The target is a thiol-disulfide isomerase or thioredoxin from Sphaerotilaceae.

Target sequence: MSTRPTPSHDAARRGASSRALTAIASLGAALFMTLSPVHAADVGQALPVASVPGADGAPVPLYDGKAKLTYVDFWASWCGPCRESFPWMNEMQAKYGAQGLRIVAVNLDARRDDAQAFLKEVPAKVALAFDPKGGSAQRVGVRAMPSSVVLGPDGRVLMEHAGFRAEDKAELEARIAAALKAAKAP

Starting binder, a 66-residue minibinder: PPFEDAELVVQLGDYYIYEKDGKFYVREVDDPRPSEFDTLEDLRKYAEFFGLDEIYEAFRRRYERQ

All structures and binding outcomes here are computed predictions, not measurements.

## Variant 1: D42H

Asp42, in the binder's first helix, rests against the target's Trp78. The D42H variant shows essentially unchanged predicted binding. The binder shifts, but histidine keeps the Trp78 contact, which suggests that a negative charge is not essential here. The starting design remains the best design so far.

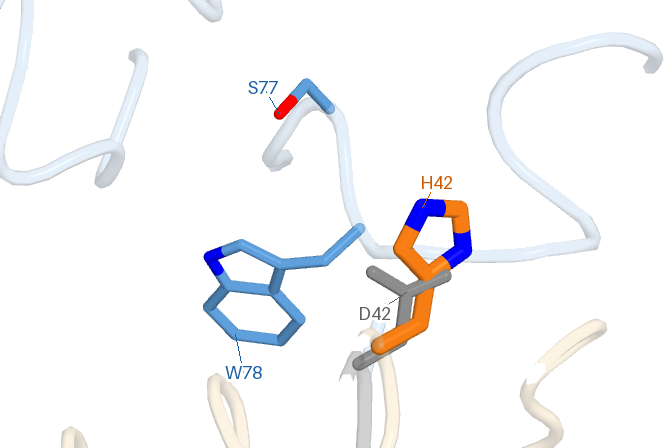
D42H beside target Ser77 and Trp78, with the old side chain in gray, the new one in orange and target residues in blue. In every panel, a dashed line is a polar contact in that particular model; the text follows the consensus of the predictions, so the two can differ.

## Variant 2: S35A/F49L

Ser35, on the binder's fourth strand, grazes target Ala144 and Met145, while Phe49, in the first helix, lies against target Trp78, Leu108, Gly134 and Ala137. The computed call on S35A/F49L is unfavorable, and the pair is dropped.

No reliable pose emerges, so there are no new contacts to read. Leucine may fill that hydrophobic patch less well than a flat ring, but the serine hydroxyl disappears too, and either loss could be responsible.

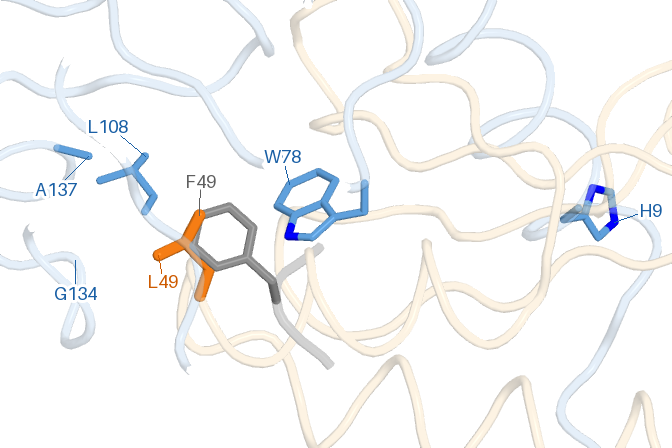
F49L with target His9, Trp78, Leu108, Gly134 and Ala137.

## Variant 3: D31V

Asp31 sits in a binder loop and has no lasting contact with the target. For D31V, the prediction is a probable improvement, making this the best design so far.

The binder repositions, with Val31 against target Arg143 and binder Arg33 against target Ala162. Arginine has a hydrocarbon stretch below its charged tip, which plausibly suits valine. The gain comes despite some losses: binder Tyr46 gives up its hydrogen bond to the Arg143 backbone and its contact with target Met145, and binder Phe49 leaves target Ala137.

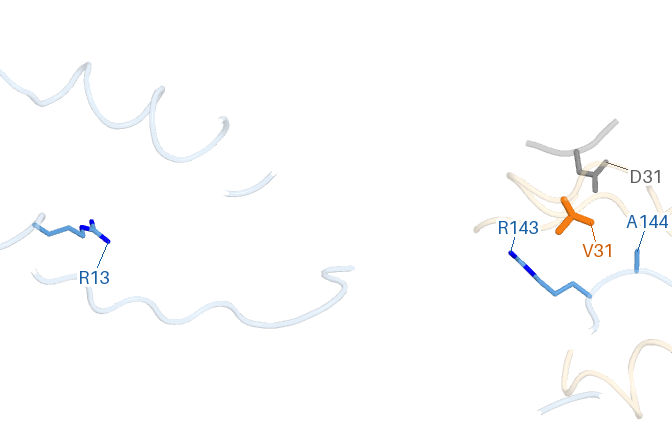
D31V with target Arg13, Arg143 and Ala144.

## Variant 4: D38S

Binder Asp38, in the loop after the fourth strand, only brushes target Gly80. With D38S, the predicted outcome is a decline, so Asp38 stays. The pose moves, and serine makes no consistent target contact. Losing so light a touch hardly explains the result, though aspartate might help shape the turn into the helix.

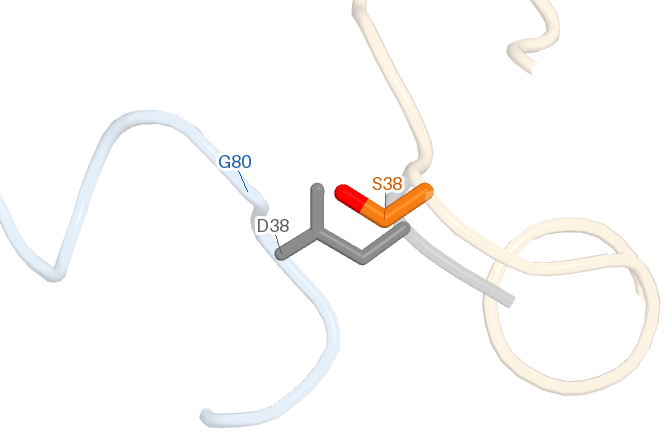
D38S near target Gly80.

## Variant 5: D42Q

This replacement returns to binder Asp42 and its contact with target Trp78. D42Q is computed to be a large regression from the best design so far and is discarded.

Glutamine still reaches Trp78, but the binder shifts and its Glu36 loses a backbone-to-backbone hydrogen bond with target Gly80. Histidine was tolerated earlier, so removing the charge is unlikely to be the whole cause. More plausibly, glutamine favors a placement that strains the neighboring backbone pairing.

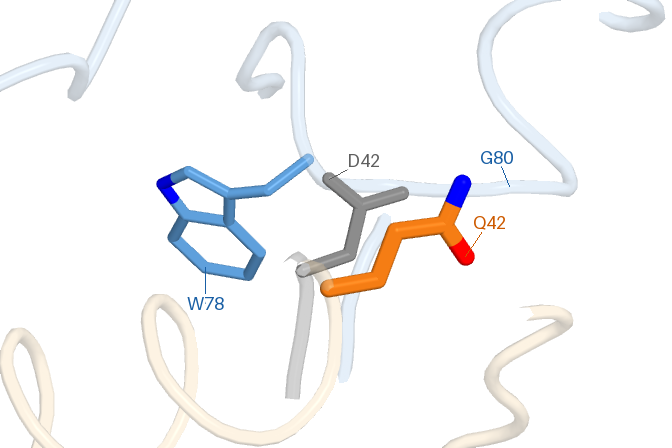
D42Q with target Trp78 and Gly80.

## Variant 6: K45F

Lys45, in the binder's first helix, leans on target Trp78 and forms a salt bridge with target Asp114. If K45F is introduced, binding is expected to weaken sharply, so lysine is retained.

The complex no longer has a dependable pose. Lysine can offer its hydrocarbon chain to the tryptophan and its charge to the aspartate. Phenylalanine cannot make the salt bridge, and its rigid ring may also fit poorly.

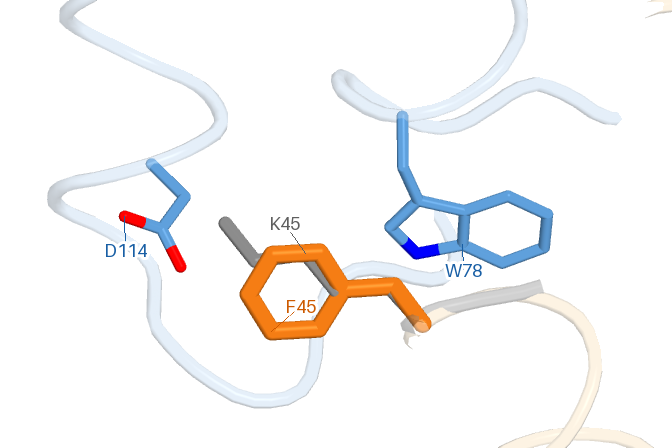
K45F with target Trp78 and Asp114.

## Variant 7: F37V

Phe37, on the binder's fourth strand, also touches target Trp78. The F37V variant shows improved predicted binding and becomes the best design so far, carrying D31V with it.

Valine preserves the Trp78 contact, so the contacts alone do not account for the gain. Its branched side chain suits strands well, and its smaller size may ease crowding around the tryptophan.

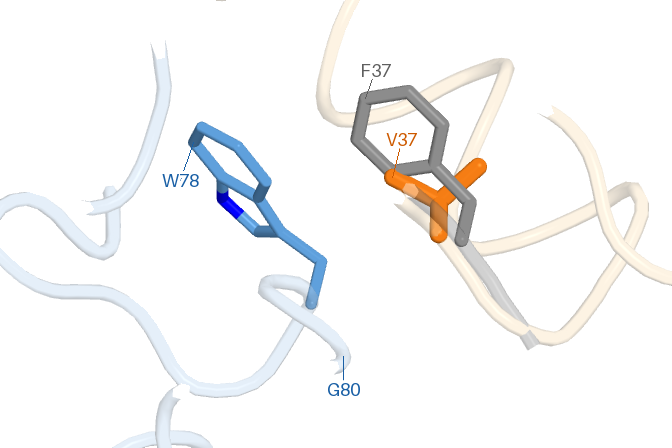
F37V with target Trp78 and Gly80.

## Variant 8: D30G/Y46F

Binder Asp30 is a loop residue with no persistent target contact, and Tyr46, in the first helix, now touches only target Trp78. D30G/Y46F gets a favorable computed call, and both replacements join the best design so far.

Gly30 stays clear of the target, and Phe46 keeps a ring against Trp78. The tyrosine hydrogen bond had already gone with D31V, so removing the hydroxyl may spare the cost of burying an unpaired polar group. Glycine could also relax the loop. Neither replacement is tested alone, so the credit cannot be divided.

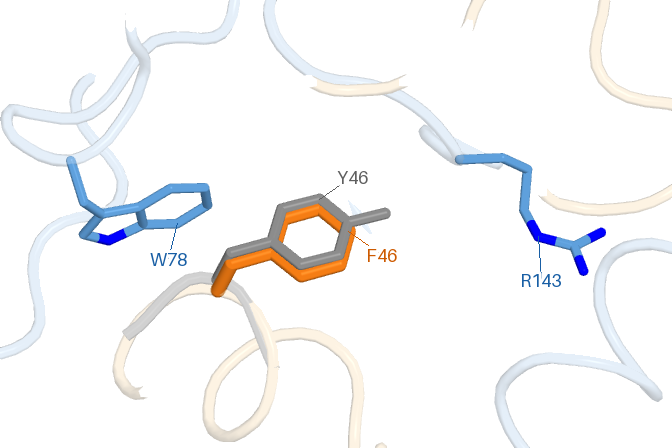
Y46F with target Trp78 and Arg143.

## Variant 9: E36D

Glu36, on the binder's fourth strand, pairs its backbone with target Gly80, rests on Pro81 and by now forms a salt bridge with target Arg165. For E36D, the prediction is a probable impairment, and a large one, so Glu36 stays.

In the shifted pose, aspartate retains the Gly80 and Pro81 contacts but loses the salt bridge. A new hydrogen bond from binder Arg33 to the target's Ala162 backbone does not compensate. Since the charge is the same, the shorter side chain is the likely problem.

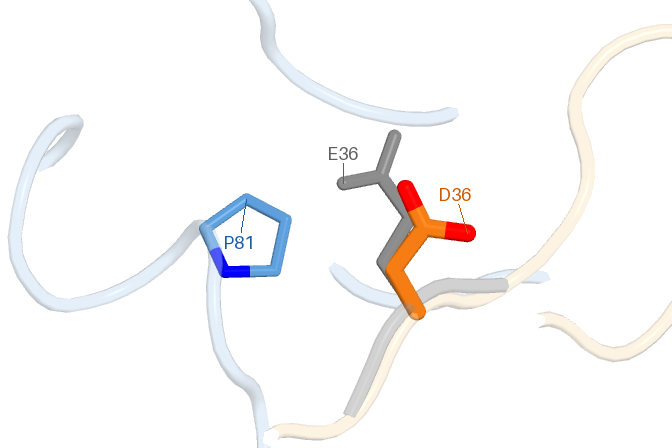
E36D near target Pro81, with the old binder overlaid on the new pose.

## Variant 10: V29L/R33E

Both positions are in a binder loop. Val29 has no regular target contact, whereas Arg33 touches target Ala162 and Gly163, forms a salt bridge with Asp168 and sits near the like-charged Arg165. With V29L/R33E, the predicted outcome is no real change, and the pair is not adopted.

The pose shifts, and Leu29 remains off the target. Glu33 keeps Ala162, loses Gly163 and Asp168, and pairs with Arg165, which binder Glu36 releases. This looks like an exchange of charged partners with no net benefit.

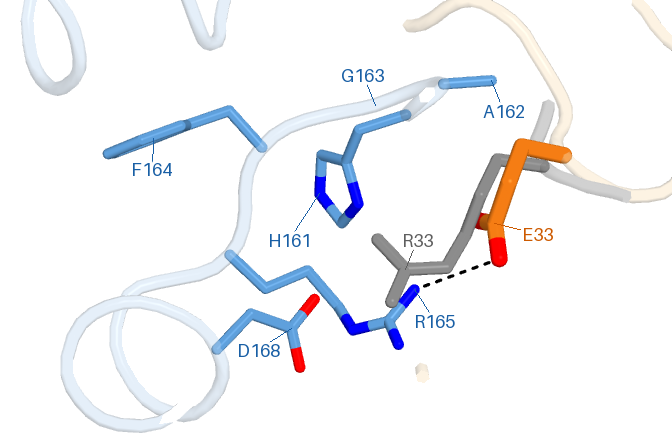
R33E, from the V29L/R33E variant, with target Ala162, Gly163, Arg165 and Asp168.

## Variant 11: R33E

Here binder Arg33, with its contacts to target Ala162, Gly163 and Asp168, is replaced alone. R33E is computed to be level with the best design so far, which keeps its arginine.

After a shift in pose, Glu33 touches just Ala162, and binder Glu36 again loses target Arg165. Relief of the repulsion between the arginines may offset the lost salt bridges. The result also cautions against blaming the E36D decline entirely on the missing Arg165 bridge.

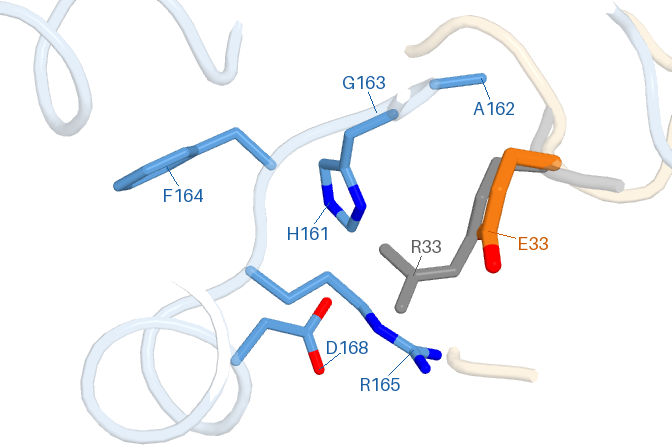
R33E alone, with target Ala162, Gly163, Arg165 and Asp168.

## Variant 12: P2I

Pro2, near the binder's N-terminus, does not engage the target consistently. If P2I is introduced, binding is expected to stay about the same. The pose moves, but isoleucine finds no partner, so the added hydrophobic surface apparently goes unused. Pro2 is kept.

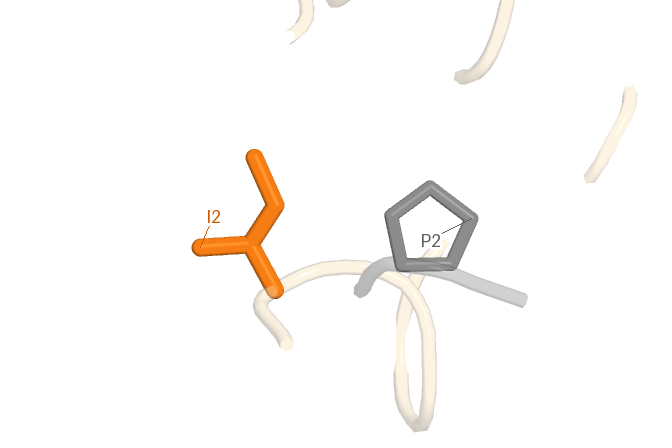
P2I with the old binder overlaid on the new pose and no target residue close enough to draw.

## Variant 13: G51D/D53E

Gly51 is in the loop after the binder's first helix and Asp53 is in its second helix, both without stable target contacts. The G51D/D53E variant shows similar predicted binding and is not carried forward. Although the binder shifts, neither new carboxylate settles on the target, which probably explains the lack of effect.

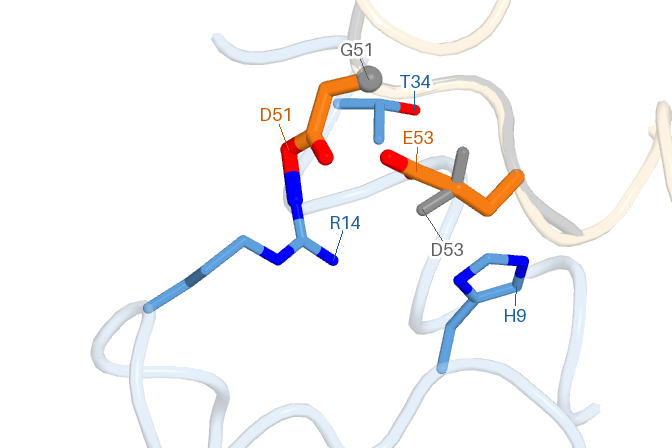
G51D/D53E with target His9, Arg14 and Thr34, the old binder overlaid on the new pose.

## Variant 14: D5G

Asp5 lies in the binder's N-terminal loop, off the interface. The computed call on D5G is neutral, and Asp5 remains. Glycine makes no contact either, so this side chain seems to matter little for recognition.

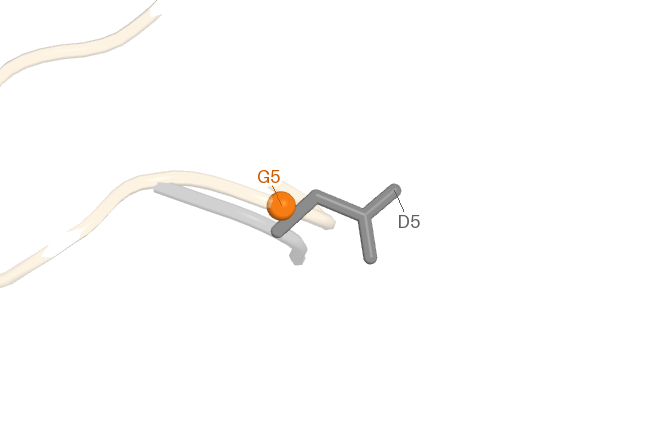
D5G, with no target residue near enough to be shown.

## Variant 15: P1S

Pro1, the binder's first residue, has no sustained contact with the target. For P1S, the prediction is a probable wash, and the replacement is set aside. Serine gains no partner, consistent with a terminus that contributes little.

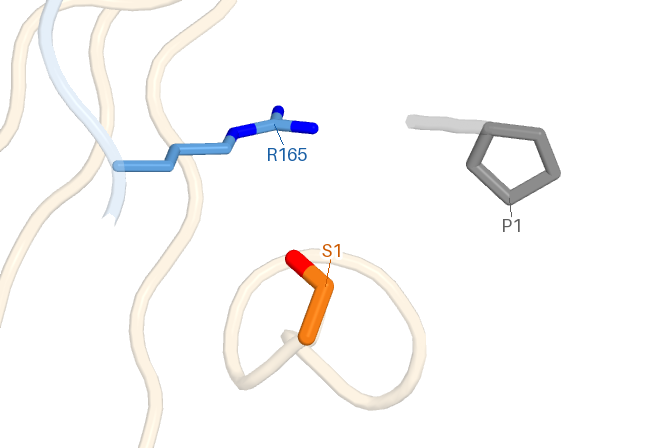
P1S and target Arg165, with the old binder overlaid on the new pose.

## Variant 16: L52Y

Leu52, in the loop between the binder's first and second helices, makes no regular target contact. With L52Y, the predicted outcome is a decline, so leucine stays. Tyrosine just reaches target Arg143, which does not explain the drop. The larger ring may disturb the binder's own packing near Phe49 and Phe50.

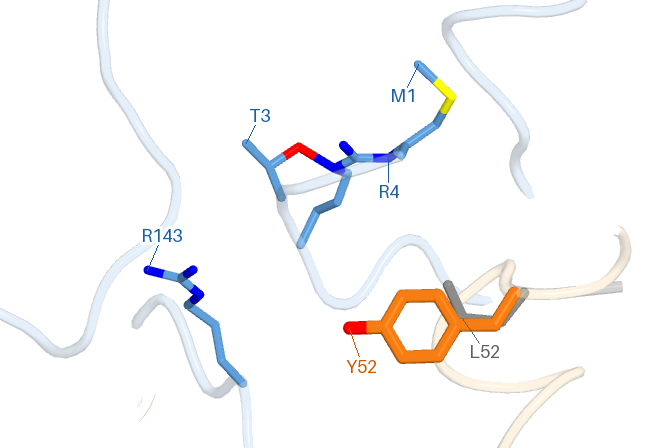
L52Y with target Met1, Thr3, Arg4 and Arg143.

## Variant 17: F50S

Phe50, at the end of the binder's first helix, nestles against target Val142, Arg143 and Met145. F50S is computed to be a major regression from the best design so far and is discarded. No trustworthy pose remains. A small polar serine cannot cover this largely nonpolar surface, which suggests that the ring is an anchor.

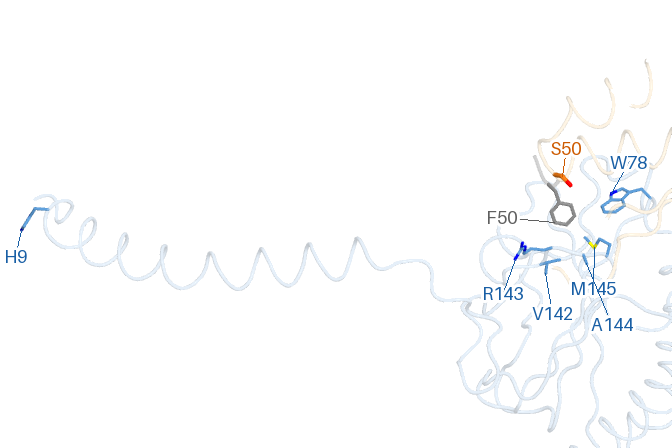
F50S with target Trp78, Val142, Arg143 and Met145.

## Variant 18: D53S

Asp53, in the binder's second helix, has no settled target partner. If D53S is introduced, binding is expected to change little, and it is not adopted. Serine also stays off the target. The pose shifts enough for binder Pro2 to touch target Arg165, with no evident benefit.

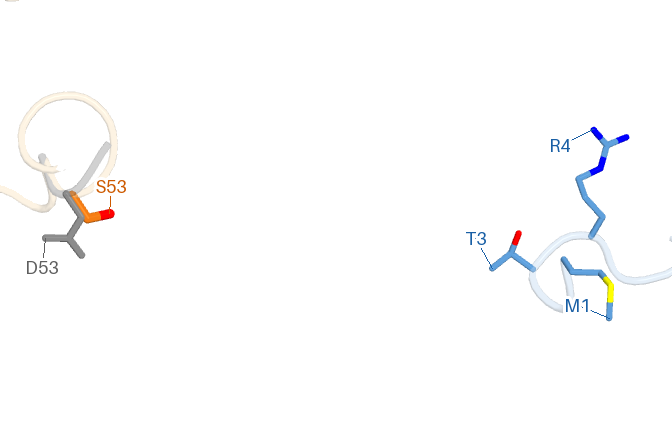
D53S with target Met1, Thr3 and Arg4.

## The final design and what the target favors

The best design overall is variant 8, carrying D30G/D31V/F37V/Y46F. It is predicted to bind far better than the starting design, with a confidently modelled interface.

Final binder: PPFEDAELVVQLGDYYIYEKDGKFYVREVGVPRPSEVDTLEDLRKFAEFFGLDEIYEAFRRRYERQ

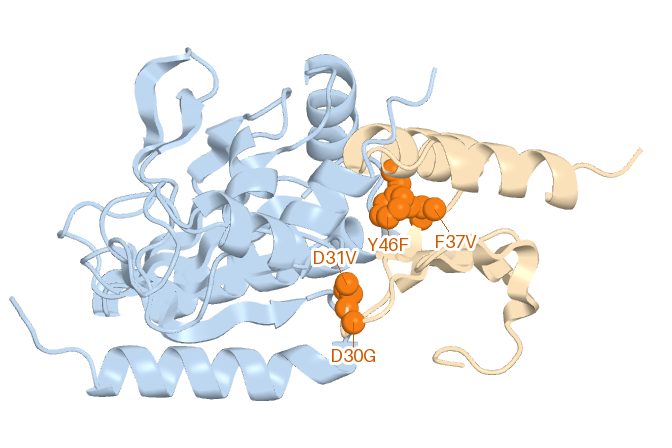
The final complex, with the target in pale blue, the binder in pale orange and the side chains that differ from the start as orange spheres.

The predictions favor a binder that surrounds target Trp78, here using positions 37, 42, 45, 46 and 49. Position 37 does better with compact valine than with phenylalanine, and position 42 accepts aspartate or histidine. Lys45 combines packing with a salt bridge to target Asp114. Phe46 and Phe49 supply aromatic rings, although each position was changed only as part of a pair.

Next to this cluster, the predictions favor a large hydrophobic side chain at binder position 50, covering target Val142, Arg143 and Met145. Arg143 also takes a small nonpolar partner in binder Val31 and a salt bridge from binder Glu28, which was never varied.

Along the binder's fourth strand, the favored arrangement has Ser35 hydrogen-bonded to the target's Met145 backbone and a full-length glutamate at 36, pairing with target Gly80 through its backbone and reaching Arg165 with its side chain. Binder position 33 tolerates either charge, and the replacements tried at 1, 2, 5, 29, 51 and 53 make little predicted difference.

The predictions argue most strongly against shortening Glu36, putting glutamine at 42, trading Lys45 for phenylalanine or shrinking Phe50 to serine. They also disfavor S35A/F49L, D38S and L52Y, the last two showing that residues with little or no target contact can still matter.